# Mutating a nanobody against a DUF2188 domain

The starting design was a 118-residue nanobody that sat against a helix and the neighbouring strands of a DUF2188 domain-containing protein from Methylocella silvestris.

Target sequence: MPLYTFEVFDGEGAISRCVRNLPNRKAALRYAELLKVELAHRPGVEITVLNAEGAVVAQIERASPRAPRDAPRPDG

Starting nanobody: QVQLQESGGGLVQAGGSLRLSCAGSGRPLSDYVIAWFRQAPGKEREFVSSILRIDNLEVYRDSVKGRFTIARDNAANAVYLQMNSLKPEDTAVYYCAAYDVGSGEFYWGQGTQVTVSS

The predicted pose of the binder on its target:
């Protein structure tokens, strides 16, 4: 099962890196899309997907942040 | 709706350690991305660390990597932030937040003060 590397970068520096054995590129891209959804709490995140040879097979940029409702008083 | 309560803050000398706890109620914390943010006086709130739902992947701001460790304990319905090698610049109120990836909403705790003296 091929090895894929997921490098996460947030503009301040590299913030996470993980390695997964996945059956193919389609599965790796699906995992990267799941990471993108999970990382939505961080604006400006970029995910680079590398294959076992170190070649970039995808680069996924995080969408612009939502309007600022993310600085609330934490009541309800 | 999930509710969060931070604990474990306090006064510590530089080079010391503290462990913050974020206890969840109302909903399992395993349903959320759990994040720690901090805010020092006169500064904007800044991201510190998070633990994702997928594979418990840990995320850290660059300035805390190697010093802070986030961990999830689903049995206790809690998330922890182990803070080692503390520096005066780590002084802040630390907030736990639960991020719902489906709705895009954050749910916040009340904060716990961390003070690192020289």
């Amino acid at each position: 099962m091929p090895l894929y590397t997921f490098e996460v970068f947030d503009g301040e520096g590299a913030i996470s890196r993980c390695v997964r054995n996945l059956p193919n590129r389609k599965a790796a891209l699906r995992y990267a899309e799941l990471l993108k959804v999970e990382l939505a709490h961080r604006p400006g995140v970029e995910i680079t997907v590398l294959n076992a040879e170190g070649a970039v097979v995808a680069q996924i940029e995080r969408a612009s942040p939502r309007a600022p409702r993310d600085a609330p008083r934490p009541d309800g | 709706q999930v509710q969060l309560q931070e604990s474990g803050g306090g006064l510590v000398q530089a080079g010391g350690s503290l462990r913050l706890s974020c206890a969840g109620s109302g909903r399992p914390l395993s349903d959320y991305v759990i994040a720690w943010f901090r805010q020092a006086p006169g500064k904007e709130r800044e991201f510190v660390s998070s633990i994702l739902r997928i594979d418990n992947l840990e995320v850290y701001r660059d300035s805390v990597k190697g010093r802070f460790t986030i961990a999830r304990d689903n049995a206790a319905n809690a998330v922890y932030l182990q803070m080692n090698s503390l520096k005066p610049e780590d002084t802040a109120v630390y907030y736990c937040a639960a991020y719902d990836v489906g709705s895009g909403e954050f749910y916040w705790g009340q904060g716990t003060q961390v003070t690192v003296s020289s």

Numbering is sequential along each chain, without an antibody scheme. Every structure and binding verdict here came from computation, not experiment.

CDR2 ran from the target's helix, around Tyr31 to Leu39, across to the strand bearing Ile15 to Arg20. The nanobody's Val33 in CDR1 and Tyr99, Val101 and Phe106 in CDR3 gathered around the helix end, where its Ser50 hydrogen-bonded to target His41. Each mutant was made from, and compared with, the best design so far: the parent sequence.

## 1. L52Y

With L52Y in CDR2, the nanobody was expected to be a much weaker binder. Its Leu52 had rested against target Glu38 and Leu39, whereas the mutant could not be placed reliably. A tyrosine ring may have been too bulky for that spot.

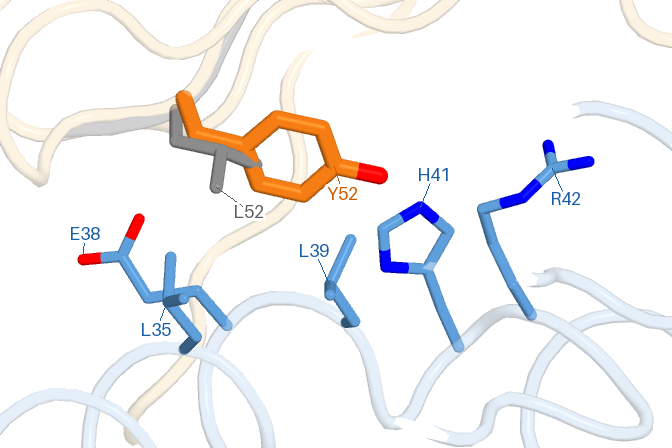
L52Y beside target Glu38, Leu39 and His41, with the old side chain gray, the new one orange and target residues blue. Dashes in these pictures mark polar contacts in a single prediction; the description keeps to bonds found in a majority of the models.

## 2. Y99D

The predicted effect of Y99D in CDR3 was neutral. The tyrosine had lain against target Ala40 and His41, which aspartate only grazed. Elsewhere, the nanobody's contact between Val33 and target His41 was among those lost, but its Ile54 and Asp62 gained hydrogen bonds involving the backbone to target Glu38 and Gly13, respectively, perhaps compensating. The parent was kept.

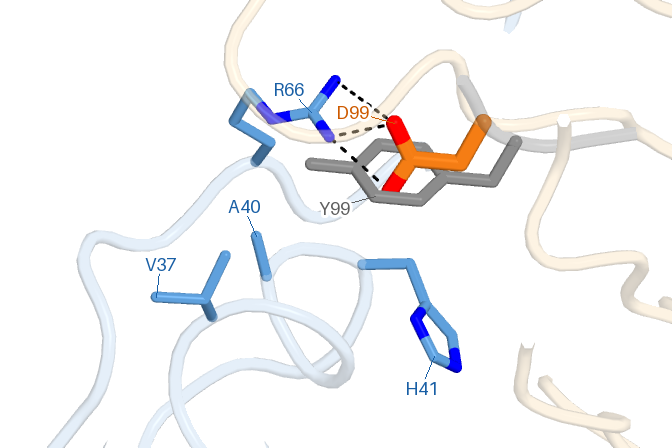
Y99D with target Val37, Ala40 and His41.

## 3. R53N, L57Y and Y107W

Together, R53N, L57Y and Y107W had a strongly negative predicted effect. In CDR2, Arg53 had formed a salt bridge with target Glu38, and Leu57 had touched target Cys18; Tyr107 in CDR3 had no consistent partner. No dependable complex emerged, and the three mutations could not be judged separately.

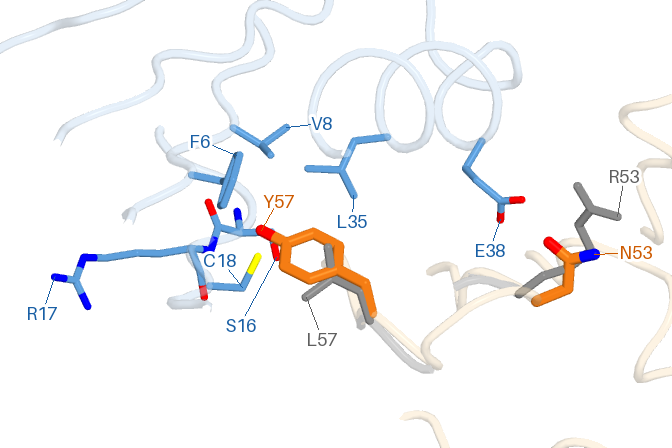
L57Y and R53N overlaid on the parent's pose, with target Ser16, Cys18, Leu35 and Glu38.

## 4. R53Y

R53Y alone was expected to give a far weaker binder. Arginine had met target Glu38 through its charge, close packing and a backbone hydrogen bond; with tyrosine, the binding mode became uncertain. Losing the charge, introducing a rigid ring, or both could have been responsible.

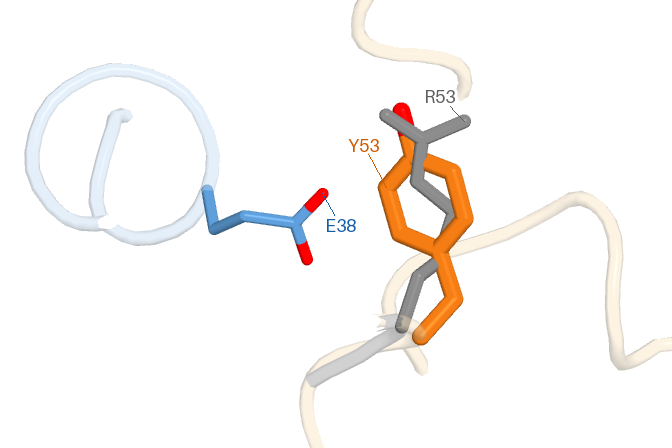
R53Y overlaid on the parent's pose, with target Glu38.

## 5. R53K, E58Q and V59L

The CDR2 mutant combining R53K, E58Q and V59L was expected to be a stronger binder and became the parent sequence. Lys53 kept the packing and backbone hydrogen bond with target Glu38 but not the salt bridge, so that bridge appeared dispensable. Gln58 shed a negative charge while preserving the backbone hydrogen bond to target Ser16.

At position 59, valine had touched target Ile15, whereas the longer leucine reached Ser16 and Leu39, spanning strand and helix. The nanobody's Ile54 also gained a backbone hydrogen bond to target Glu38 and lost contact with Leu35. No single mutation could be credited.

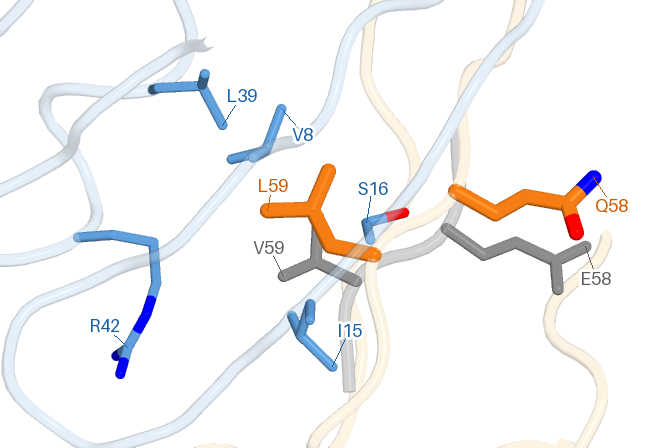
V59L and E58Q with target Ile15, Ser16, Leu39 and Arg42.

## 6. I54H

For I54H in CDR2, the predicted effect was negative. Isoleucine had nestled against target Tyr31, Leu34 and Glu38. Histidine added a hydrogen bond to Glu38 but gave up the other two residues, suggesting that the polar bond did not repay the lost hydrophobic contact.

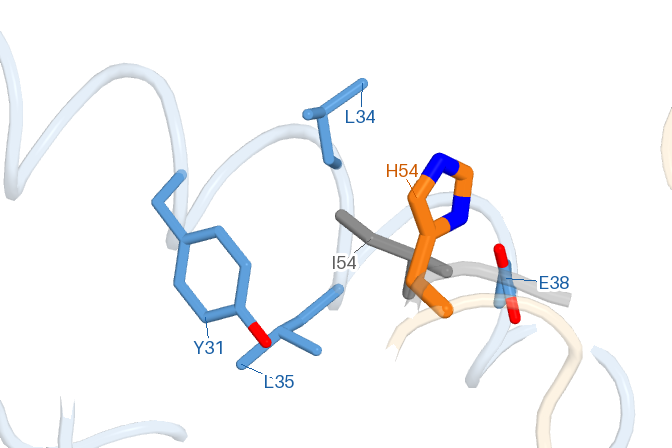
I54H with target Tyr31, Leu34, Leu35 and Glu38.

## 7. D55I

D55I in CDR2 left predicted binding essentially unchanged and was not carried forward. Aspartate had made a salt bridge with target Arg20 and a hydrogen bond to Tyr31. Isoleucine instead leaned on the target helix at Tyr31, Leu34, Leu35 and Glu38, while the nanobody's Lys53, Ile54 and Leu57 each lost a contact. The new packing seemed to balance those losses.

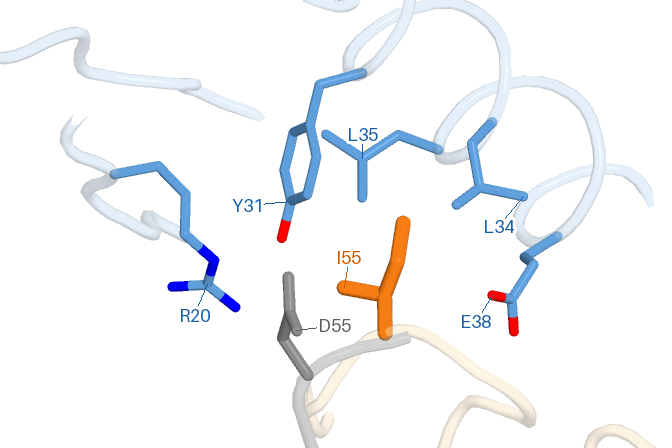
D55I with target Arg20, Tyr31, Leu34, Leu35 and Glu38.

## 8. V33A

The V33A mutant was expected to be a much weaker binder. This CDR1 valine had touched target Glu38 and His41, and with alanine the nanobody had no well-defined placement. Removing two methyl groups may have left a gap beside the helix or loosened support for the adjacent loops.

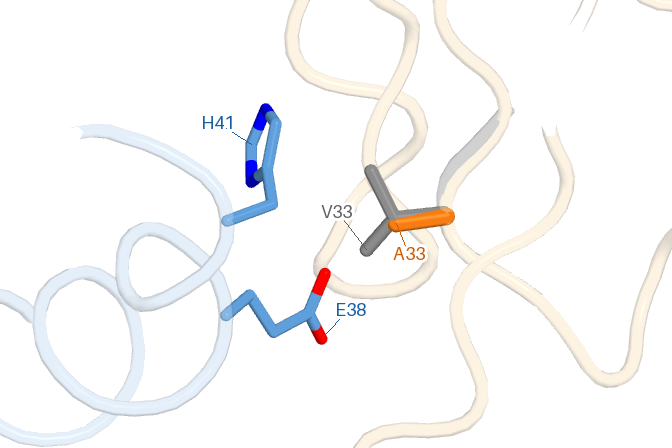
V33A overlaid on the parent's pose, with target Glu38 and His41.

## 9. L52R

A large negative effect was predicted for L52R. Leucine's contacts with target Glu38 and Leu39 gave way to an uncertain complex, although arginine might in principle have paired with the glutamate. Taken with L52Y, this suggested a site suited to a compact hydrophobic side chain.

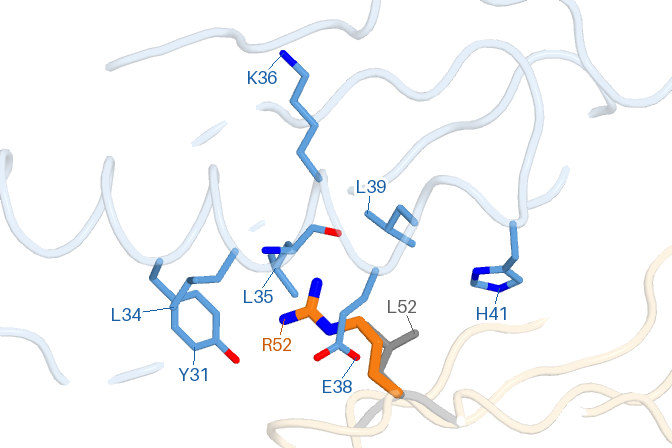
L52R overlaid on the parent's pose, with target Leu35, Glu38, Leu39 and His41.

## 10. P28A, V33A and L59V

Combining P28A, V33A and L59V was expected to weaken binding greatly. The nanobody's Pro28 in CDR1 had made no lasting contact, while Val33 had met target Glu38 and His41, and Leu59 had met target Ser16 and Leu39. The mutant lacked a trustworthy pose, but V33A had done that alone, so little could be learned about the other two mutations.

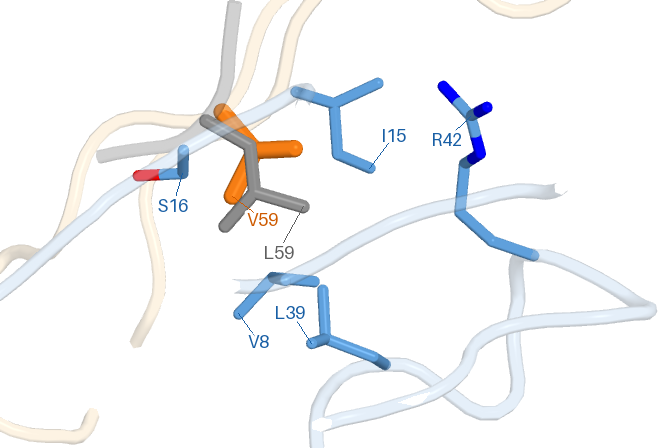
L59V with target Ile15, Ser16, Leu39 and Arg42.

## 11. D55N, L57A and L59V

The predicted effect of D55N, L57A and L59V was sharply negative. These CDR2 mutations removed the charge facing target Arg20 and shortened the side chains that had reached Cys18, Ser16 and Leu39. No convincing arrangement remained. Unlike D55I, this mutant offered no extra hydrophobic bulk in exchange for the salt bridge, though the cause could not be isolated.

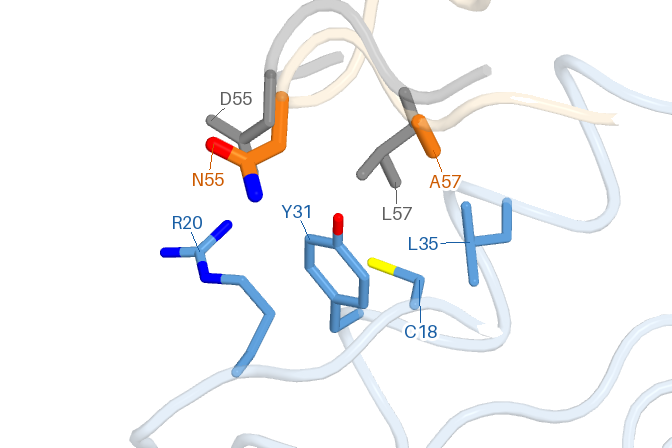
D55N and L57A with target Cys18, Arg20, Tyr31 and Leu35.

## 12. L52H, I54R and L59Y

With L52H, I54R and L59Y, the nanobody was expected to be a far weaker binder. All three aliphatic CDR2 residues had touched the target helix, between them covering Tyr31, Leu34, Glu38 and Leu39. Their larger, more polar replacements left the pose unresolved, consistent with earlier results at positions 52 and 54, without singling out one mutation.

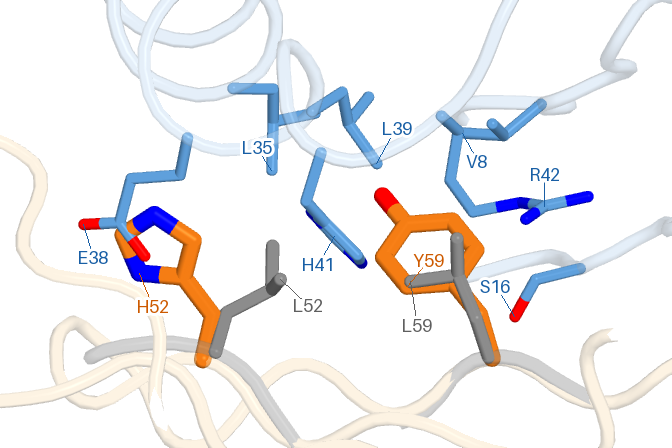
L52H and L59Y overlaid on the parent's pose, with target Ser16, Glu38, Leu39 and Arg42.

## 13. Y99S

Y99S was expected to make a weaker binder. Serine lost the tyrosine's contacts with target Ala40 and His41 and formed no persistent new ones. Ring loss alone was an incomplete explanation, since aspartate had been tolerated in the earlier parent, but here no compensating contacts appeared.

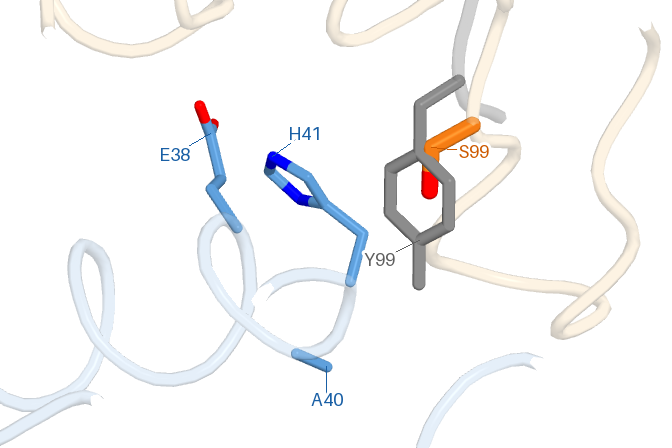
Y99S with target Glu38, Ala40 and His41.

## 14. Y99W

The predicted effect of Y99W was positive, and this mutant became the parent sequence. Tryptophan retained the tyrosine's contacts with target Ala40 and His41 and added Glu38, its broader ring probably covering the helix end more fully. The nanobody's Leu59 also exchanged target Leu39 for Ala14, Ile15 and Arg42, which may have contributed.

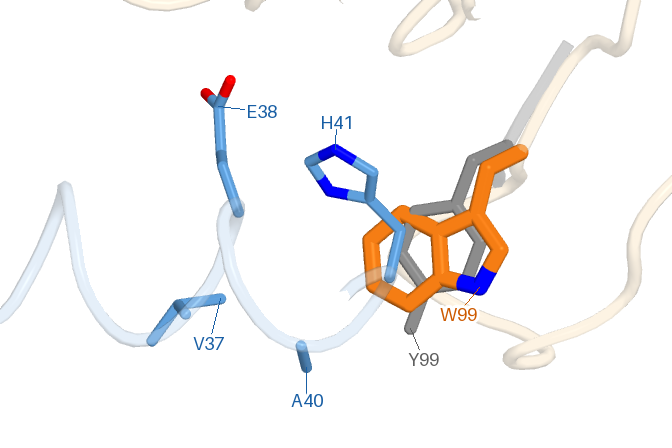
Y99W with target Val37, Glu38, Ala40 and His41.

## 15. I54R

On its own, I54R was expected to produce a much weaker binder. In this parent, Ile54 lay against target Tyr31, Leu34, Leu35 and Glu38; with arginine, no credible complex was obtained. A long, charged side chain probably suited this largely hydrophobic patch poorly, despite the nearby glutamate.

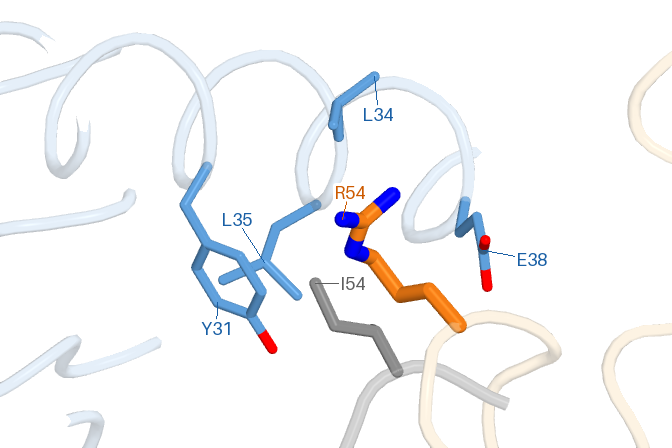
I54R with target Tyr31, Leu34, Leu35 and Glu38.

## 16. D55R

D55R had a strongly negative predicted effect. The salt bridge to target Arg20 and hydrogen bond to Tyr31 disappeared, and the new arginine lay against Cys18 and Arg20, bringing two positive charges together. The pose shifted, and the nanobody's Phe47 and Leu59 lost target Ala14. Because uncharged isoleucine had been tolerated, repulsion seemed a likelier cause than loss of the bridge alone.

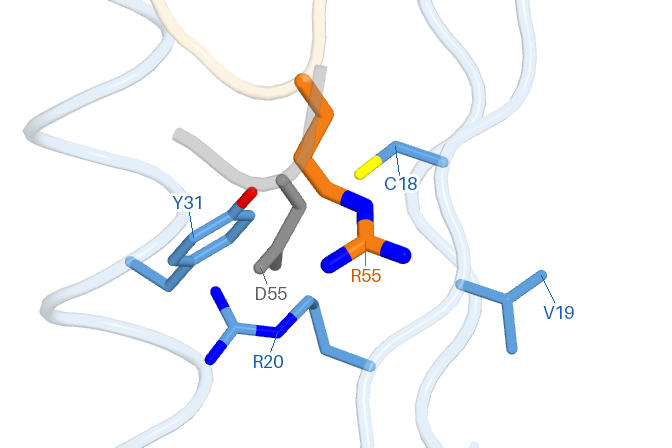
D55R with target Cys18, Arg20 and Tyr31.

## 17. I54Y

The I54Y mutant was expected to be a far weaker binder. Tyrosine preserved isoleucine's contacts with target Tyr31 and Leu34 and the backbone hydrogen bond to Glu38, but no longer packed against Leu35 or Glu38. A flat ring may have fitted the helix less well than a branched chain, although these changes only partly explained so large a drop.

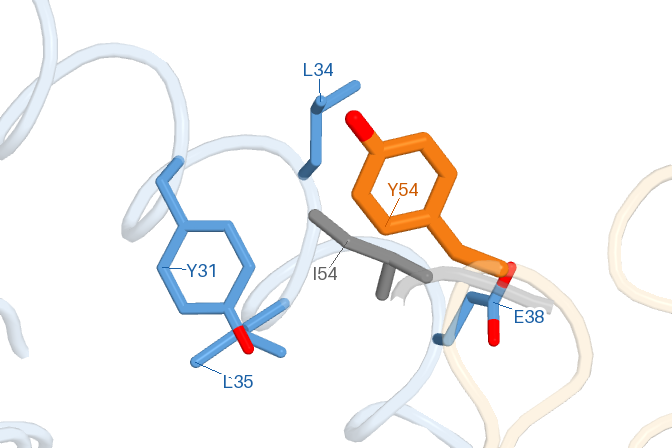
I54Y with target Tyr31, Leu34, Leu35 and Glu38.

## 18. L57V

L57V in CDR2 was expected to give a stronger binder and was kept. Leucine and valine both touched target Cys18 and Leu35, so the contacts did not explain the gain. The shorter, beta-branched valine may have fitted more easily between strand and helix, or steadied the local backbone.

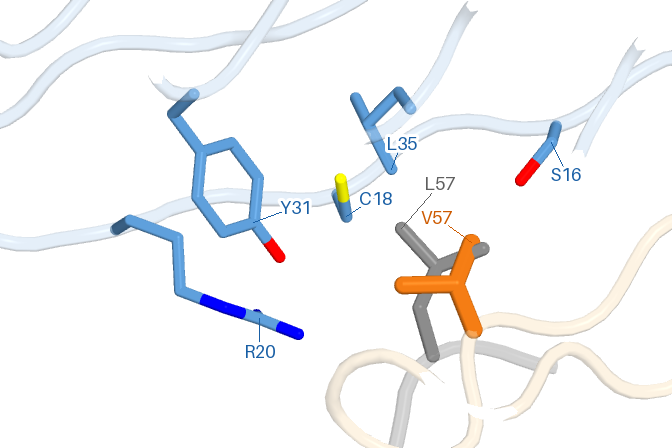
L57V with target Ser16, Cys18, Arg20 and Leu35.

## The final design and what the target wanted

The best design carried R53K, L57V, E58Q, V59L and Y99W. It had a confidently modelled interface and was expected to be a much stronger binder than the starting nanobody.

Final nanobody: QVQLQESGGGLVQAGGSLRLSCAGSGRPLSDYVIAWFRQAPGKEREFVSSILKIDNVQLYRDSVKGRFTIARDNAANAVYLQMNSLKPEDTAVYYCAAWDVGSGEFYWGQGTQVTVSS

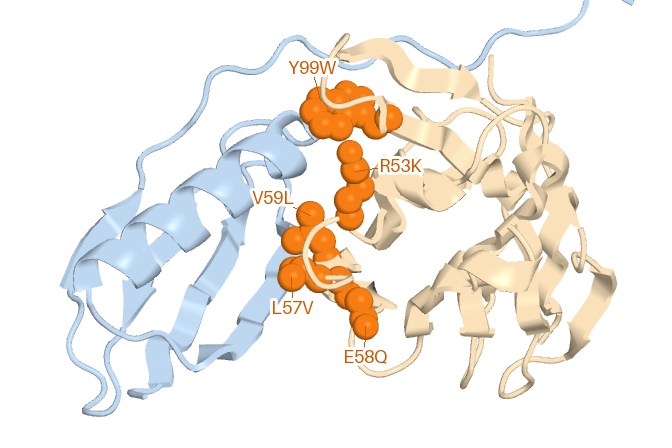
The whole final complex, with the target pale blue, the nanobody pale orange and side chains that differ from the start as orange spheres.

The predictions favored medium-sized aliphatic side chains along the target helix: the nanobody's Val33 against His41, Leu52 against Glu38 and Leu39, and Ile54 against Tyr31, Leu34 and Glu38. At the helix end they preferred a broad aromatic, Trp99, over target Glu38, Ala40 and His41. Nanobody position 53 accommodated a flexible, basic residue beside Glu38, with no need for a salt bridge.

Toward the target's strands, the predictions favored a compact Val57 against Cys18 and Leu35. The nanobody's Gln58 and Leu59 lay along target Ala14 to Ser16, though their benefit was seen only together with Lys53. Nanobody position 55 accepted either aspartate paired with target Arg20 or isoleucine against the helix.

The computed results argued against trimming nanobody position 33 to alanine or 99 to serine, against rings at 52, 53 and 54, and against arginine at 52 or 54, even with target Glu38 close by. They also disfavored a positive charge at nanobody position 55, facing the target's Arg20.